Student: The target is a SpoU-type tRNA/rRNA methyltransferase domain protein from candidate-phyla bacteria: MHSLHFVAVNIRSAHNVGSLFRTADALGVAKIWLTGYTPTPEHAQVKKTALGAETSVPWEHVTDPIECLERLRRDGVRLVALEKADRSTDLADYVPVFPIALVLGNEVDGLTTMQIARCDEVVSIRQHGKKESLNVTIAAAIAAWGILNR

The starting design is a 68-residue minibinder: MASRAELLRILLDEFRDMVEMARRGEDVDFGQVEEWYESIIEFFGDAEDEEAREIIRELRELWREFLQ

The two are predicted to dock like this:
């Protein structure tokens, strides 16, 4: 089974979380882990944005992002950070090994060094324009699409 | 297997809803709409596939109308 999870680490925007659910539902992401300060479907704006996807896609809140990552690793899930970093692999060159949890950082600071260090791999999306980074939800959609569409 | 155009249609639908929420003064501001738009265009703006190009044109039109 080619299982892909999303792990949202301290995502700030309820709209982004709702969108993450819609993306997950449409692409067949198996579960979303909402960690740290990430709003959950109990938040009205998450529900409004998710448009029912929050009832279709399994999700769980975990207060400590590192605990979530460690639980997934113990369960044999490969942790893949979606982040620009020195050791990152371009998404176009990445060869997925399932099951995978795609780890997504917050809108302002991304993932911390400690969080990236806990991941097995780091994948980035090549950008050719002047925009410094993609919106986290758009990046998640592109990465999930590329990983699941192999 | 989702095609590039299928992914873009998902994102276009989400963008359309986002613009609507911003117009109603919900928890979405201009900066969030702009960031979303620019992210989609950054990755997909040069798509050569005709179906994808049509979706990008719709996205650009929604953005132009939002700026008014």
């Amino acid at each position: 089974m080619h299982s892909l999870h999303f792990v949202a680490v301290n995502i700030r925007s309820a709209h982004n979380v709702g969108s993450l659910f819609r993306t997950a539902d449409a692409l067949g992401v198996a579960k979303i882990w909402l960690t740290g300060y990430t709003p959950t479907p109990e938040h009205a704006q998450v529900k409004k944005t998710a448009l029912g996807a929050e009832t279709s896609v399994p999700w769980e809140h975990v207060t400590d992002p590192i605990e979530c990552l460690e639980r997934l690793r113990r369960d044999g899930v490969r942790l893949v950070a979606l982040e620009k970093a020195d050791r990152s692999t371009d998404l176009a060159d990445y060869v997925p090994v399932f099951p995978i949890a795609l780890v997504l950082g917050n809108e302002v600071d991304g993932l911390t060094t400690m969080q990236i260090a806990r991941c097995d791999e780091v994948v980035s999306i090549r950008q050719h324009g002047k925009k410094e980074s993609l919106n986290v939800t758009i990046a998640a959609a592109i990465a999930a699409w590329g990983i699941l569409n192999r | 297997m989702a095609s590039r155009a299928e992914l873009l249609r998902i994102l276009l639908d989400e963008f359309r809803d986002m613009v609507e929420m911003a117009r109603r003064g919900e928890d979405v501001d201009f900066g969030q709409v702009e960031e979303w738009y620019e992210s989609i265009i950054e990755f997909f703006g040069d798509a050569e596939d005709e179906e994808a190009r049509e979706i990008i044109r719709e996205l650009r039109e929604l953005w132009r109308e939002f700026l008014q």

How does it sit?

Tutor: Every structure and verdict on binding here comes from prediction, not measurement. On binder helix 1, L7 rests against target A141 and W145, E14 hydrogen-bonds to target S19 and T23, and D17 forms a salt bridge with target R22. On helix 2, W36, I40, F43 and F44 cover a hydrophobic patch around target I138 and I142, while E42 reaches the target loop at H128 and G129.

Student: What does M21T/E38Q do to the binder?

Tutor: Predicted affinity decreases. M21 lies against target K48 and T49, which the shorter threonine no longer reaches. Q38 still touches target K131 but lacks a complementary charge. Either mutation could be responsible. The starting design remains the incumbent, our best so far.

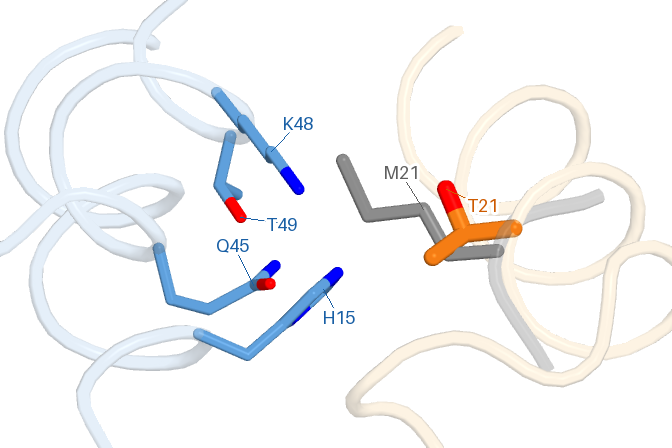
M21T near target H15, Q45, K48 and T49, with the old side chain gray, the new one orange and target residues blue. Dashes in these pictures mark polar contacts in a single prediction; only those that persist from model to model count as bonds in the text.

Student: And Q32N/E35P?

Tutor: This variant ranks far worse. N32 gains hydrogen bonds to target H15 and N16, but P35 gives up the one to target N135. Proline also lacks a backbone NH and may disturb helix 2.

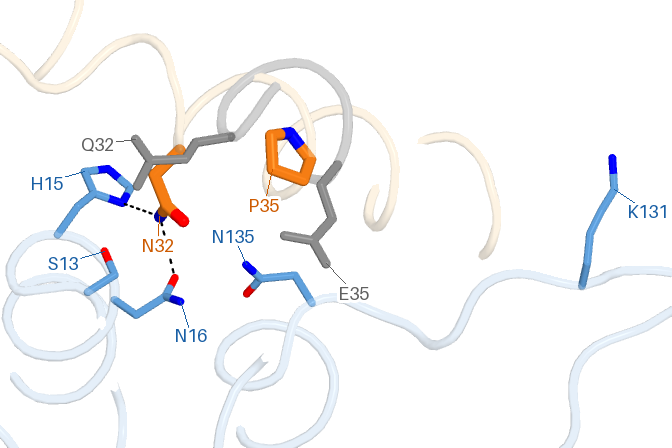
Q32N/E35P beside target H15, N16 and N135.

Student: How about L7Y/E14K/E42I/F44Y?

Tutor: Predicted affinity is much lower. The binder cannot be placed reliably, so its new contacts are unknown. Plausibly, lysine repels target R22 and isoleucine cannot replace E42's hydrogen bonds to the target loop.

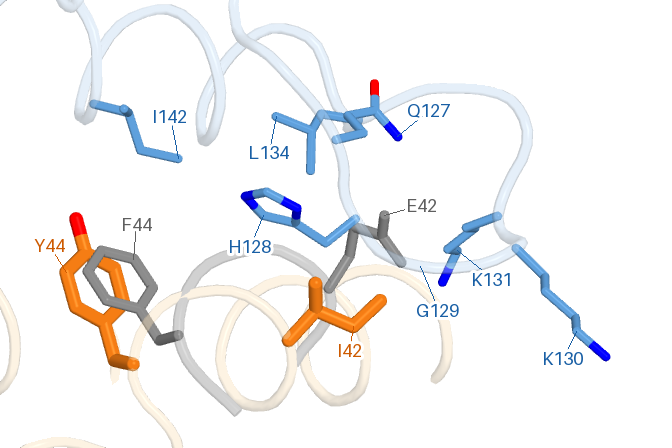
E42I/F44Y with target H128, G129, L134 and I142.

Student: What happens with L11F/E14D/M21A/F43W?

Tutor: It is predicted to destabilize the complex greatly. F11 meets target I138 and A141, and W43 stays against target I125 and I142. D14 trades a hydrogen bond to target T23 for a salt bridge with target R22, while A21 loses target K48 and T49. The lost reach or the added bulk may outweigh the gains.

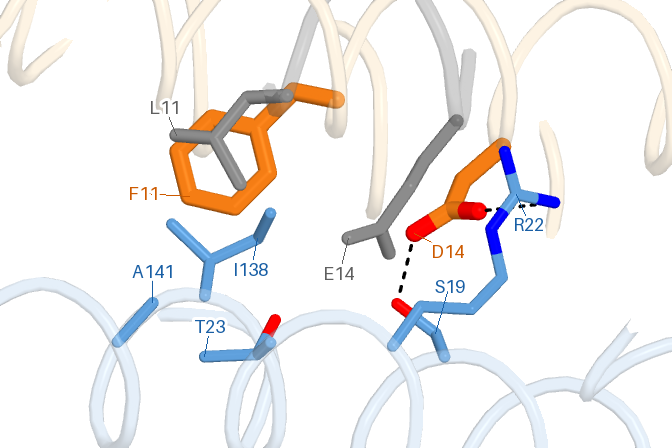
L11F/E14D near target S19, R22, T23, I138 and A141.

Student: And R4Y/E35A?

Tutor: It ranks worse. Tyrosine leans on target W145 as arginine does, but alanine cannot keep E35's hydrogen bond to target N135. Binder A2 also loses its backbone bonds to target W145 and N149.

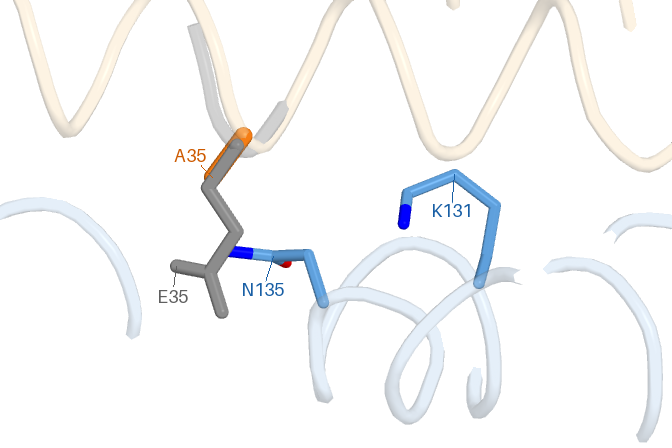
E35A beside target K131 and N135.

Student: What about L11V/D27W?

Tutor: Predicted affinity decreases sharply. V11 contacts target I138, W27 stays beside target Q45, and binder E14 loses its hydrogen bond to target S19. These modest shifts don't explain so large a drop.

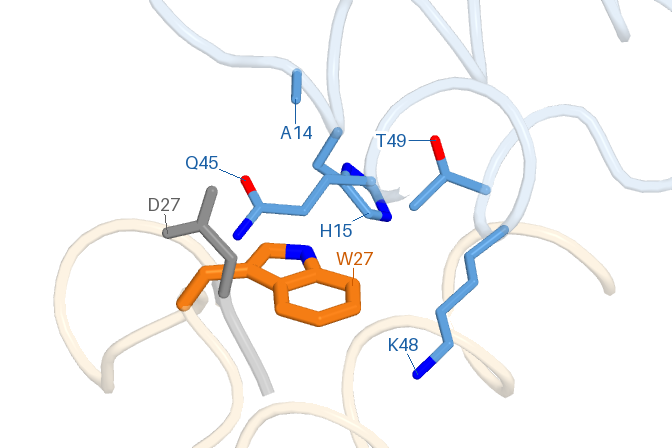
D27W near target H15, Q45, K48 and T49.

Student: How does M1H/E14Q fare?

Tutor: Predicted affinity increases, making this variant the incumbent. H1 touches target N149 as methionine does. Q14 keeps contact with target R22 and the hydrogen bond to target T23, but loses target S19. Elsewhere, binder W36 gains a hydrogen bond to target N16, and binder E38 a salt bridge with target K131. Position 14 apparently needs no negative charge, though neither mutation can take sole credit.

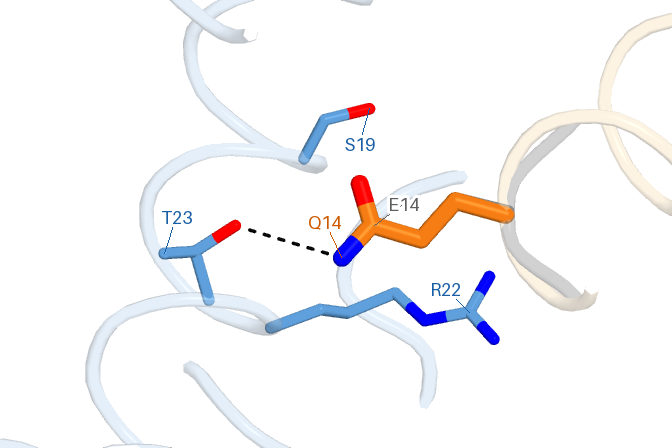
E14Q beside target S19, R22 and T23.

Student: On that background, what does L7Y/E42F do?

Tutor: It is expected to reduce affinity substantially. Y7 shifts from target W145 toward target L27. F42 still lies along the target loop, but its ring cannot make glutamate's hydrogen bonds to the backbone of H128 and G129 there.

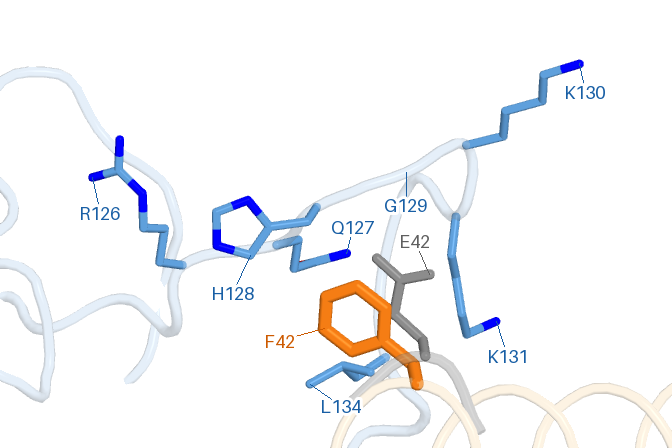
E42F with target Q127, H128, G129 and L134.

Student: And D17E/M21A/E38V/E42D?

Tutor: That ranks far worse. E17 keeps the salt bridge to target R22. D42 keeps the bonds to the target backbone but loses glutamate's contact with target K131 and L134. A21 leaves the interface, and V38 cannot pair with target K131's charge. Preserving the loop's hydrogen bonds seems insufficient.

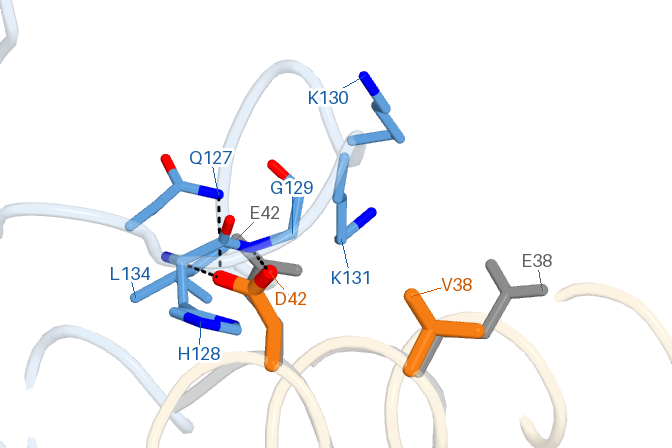
E38V/E42D near target Q127, H128, G129 and K131.

Student: What comes of E35V/E38N?

Tutor: Predicted affinity is lower. V35 touches target N135 without hydrogen-bonding to it, and N38 loses the salt bridge with target K131. Removing both acids near that lysine probably weakens the electrostatic match.

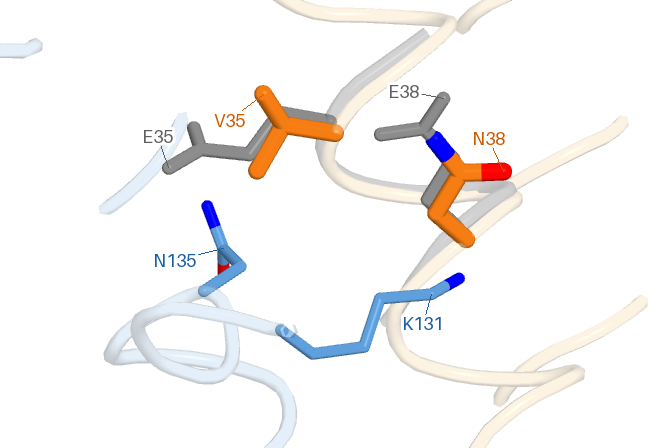
E35V/E38N beside target K131 and N135.

Student: How about A2I/M18A?

Tutor: Predicted affinity is essentially unchanged, so the incumbent stays. I2 adds nonpolar contact with target L27 and W145 while keeping its backbone bonds, and A18 mostly withdraws from target H15. A gain and a loss may cancel, or both may be minor.

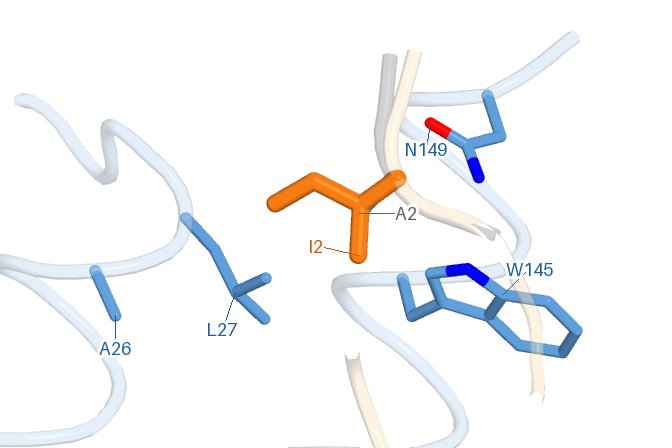
A2I near target A26, L27, W145 and N149.

Student: And M18F/E26Q/E42R/F43I?

Tutor: This variant is predicted to destabilize the complex severely. R42 finds a salt bridge with target E132 but abandons the backbone of target H128 and G129. I43 exchanges target I125 for L134, F18 stays against target H15, and Q26 has no lasting partner. The new salt bridge may be a poor substitute for glutamate's fit in the loop.

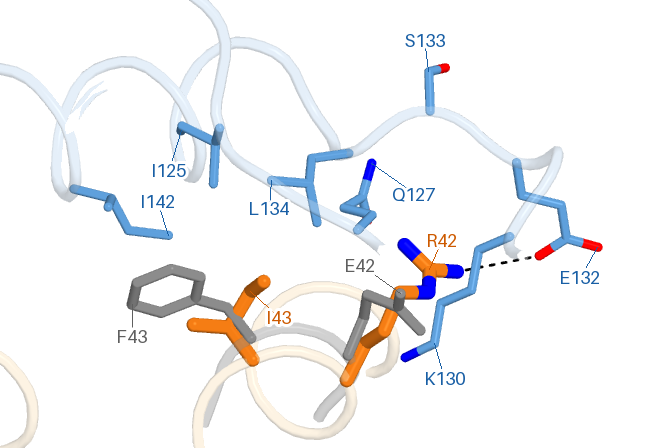
E42R/F43I with target I125, K130, E132, L134 and I142.

Student: What about R4H/E26I/E42Y/F43I?

Tutor: It ranks worse. H4 retains target W145, I26 only grazes target Q45 and K48, and I43 again loses target I125. Y42 does hydrogen-bond to the target loop's backbone, which might soften the drop relative to the previous variant. However, other mutations differ, and the D42 variant keeps those bonds yet ranks far worse.

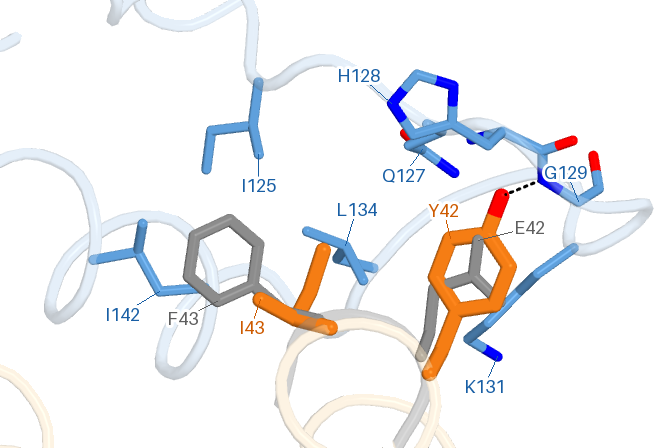
E42Y/F43I near target I125, H128, G129 and I142.

Student: How does D13Y/E35Q/W36Y/E42L do?

Tutor: Predicted affinity is far lower. L42 touches only target Q127, with no bonds to the loop backbone. Q35 redirects its hydrogen bond from target N135 to the backbone of target S133. Y36 keeps only target N135 and I138 of tryptophan's partners, and Y13 remains peripheral. The blame cannot be divided cleanly.

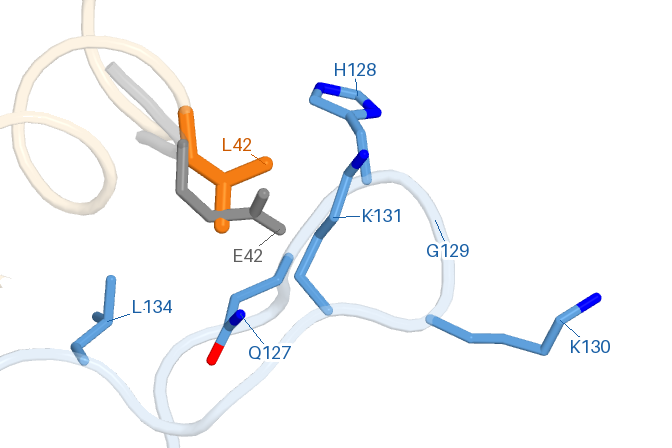
E42L beside target Q127, H128, G129 and K131.

Student: And R4H/D17E/M18A/I40V?

Tutor: These mutations are expected to reduce affinity greatly. E17 lies against target L51 instead of pairing with target R22, H4 loses target W145, and A18 loses target H15, though V40 still meets target I138. E17 and H4 keep those partners in earlier variants, so their contacts appear to depend on context.

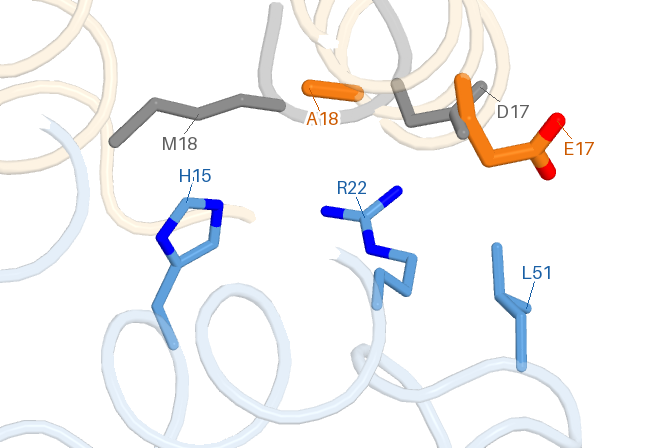
D17E/M18A with target H15, R22 and L51.

Student: What does L11P/D17G/E38D/E42A give?

Tutor: Predicted affinity decreases steeply. G17 and D38 lose the salt bridges to target R22 and K131, respectively, and A42 loses the bonds to the target loop. P11 makes no stable contact, and both proline and glycine may weaken helix 1.

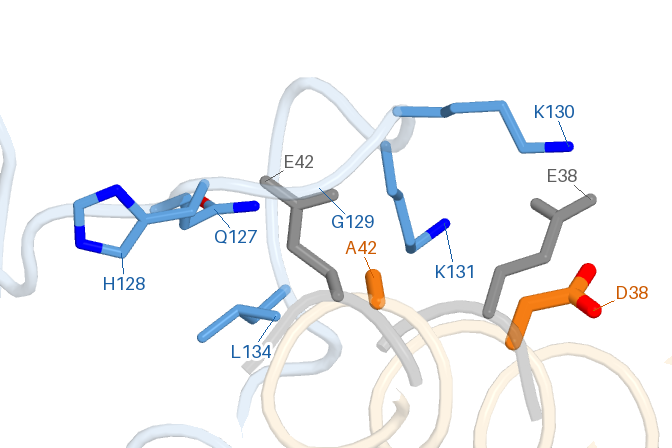
E38D/E42A near target H128, G129 and K131.

Student: How about A2I/R4M/E35D/W36I?

Tutor: It is predicted to stabilize the complex and becomes the incumbent. I2 nestles against target L27 and W145, and M4 keeps contact with that tryptophan. D35 preserves the hydrogen bond to target N135 and adds a salt bridge with target K131. I36 touches just target N135 and I138, so tryptophan's wider reach seems dispensable here. D35 is the only replacement at its position that stays acidic, and the only one in a better-ranked variant. That suggests charge matters, but no mutation is isolated.

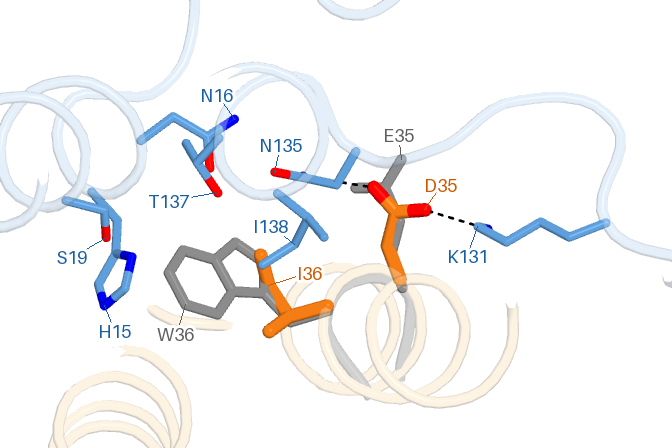
E35D/W36I with target H15, N16, K131, N135 and I138.

Student: From there, what does Q14H/D17P do?

Tutor: Predicted affinity is lower. H14 touches target R22 and T23 but lacks glutamine's hydrogen bond. P17 gives up the salt bridge with target R22 and may distort helix 1.

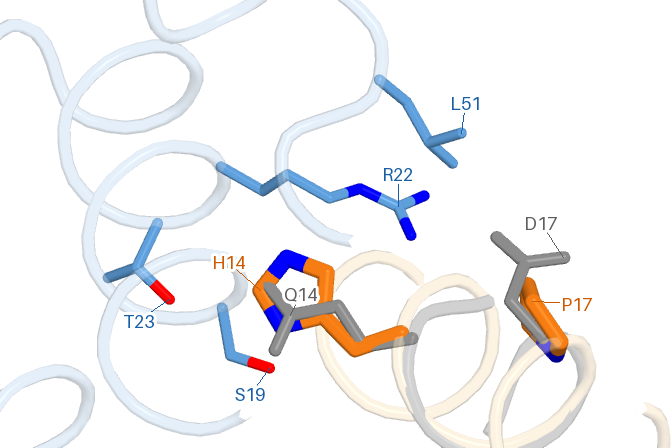
Q14H/D17P beside target S19, R22, T23 and L51.

Student: Which design ranks best overall?

Tutor: The incumbent carrying M1H/A2I/R4M/E14Q/E35D/W36I, whose predicted affinity is higher than the starting design's: HISMAELLRILLDQFRDMVEMARRGEDVDFGQVEDIYESIIEFFGDAEDEEAREIIRELRELWREFLQ

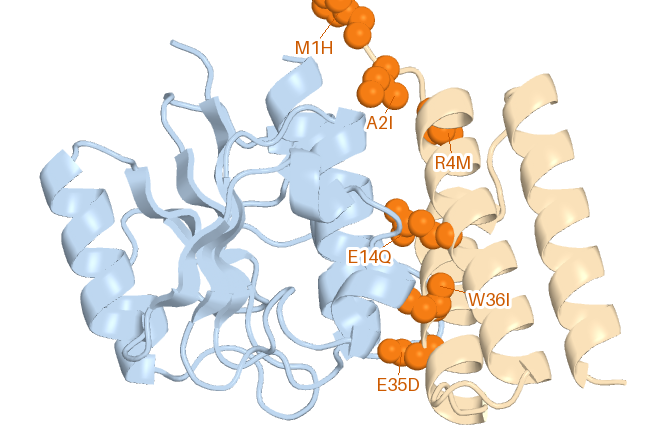
The final complex, with the target pale blue, the binder pale orange and side chains that differ from the start as orange spheres.

Student: So what does this target want from a binder?

Tutor: Mutations always come in groups here, so each preference is an inference. The predictions favor nonpolar contacts bordered by well-placed polar groups. Binder I36, I40, F43 and F44 cover the patch formed by target I125, I138 and I142. Binder I2, M4 and L7 gather around target W145, and the long M21 reaches target H15 and K48.

Among the binder's polar positions, they favor glutamate at 42, which both fits the target loop and hydrogen-bonds to its backbone; every variant replacing it ranks worse. They also favor aspartate at 17 facing target R22, an acid at 35 and glutamate at 38 near target K131, and glutamine at 14 bonding to target T23. Positions 4, 18 and 36 tolerate some change.

The predictions argue against prolines in the helices, shortening M21, removing or resizing the acids at 17, 38 and 42, and neutralizing position 35. Variants that put larger aromatics at 7, 11 or 43 also rank far worse, so extra bulk alone is not expected to enhance affinity.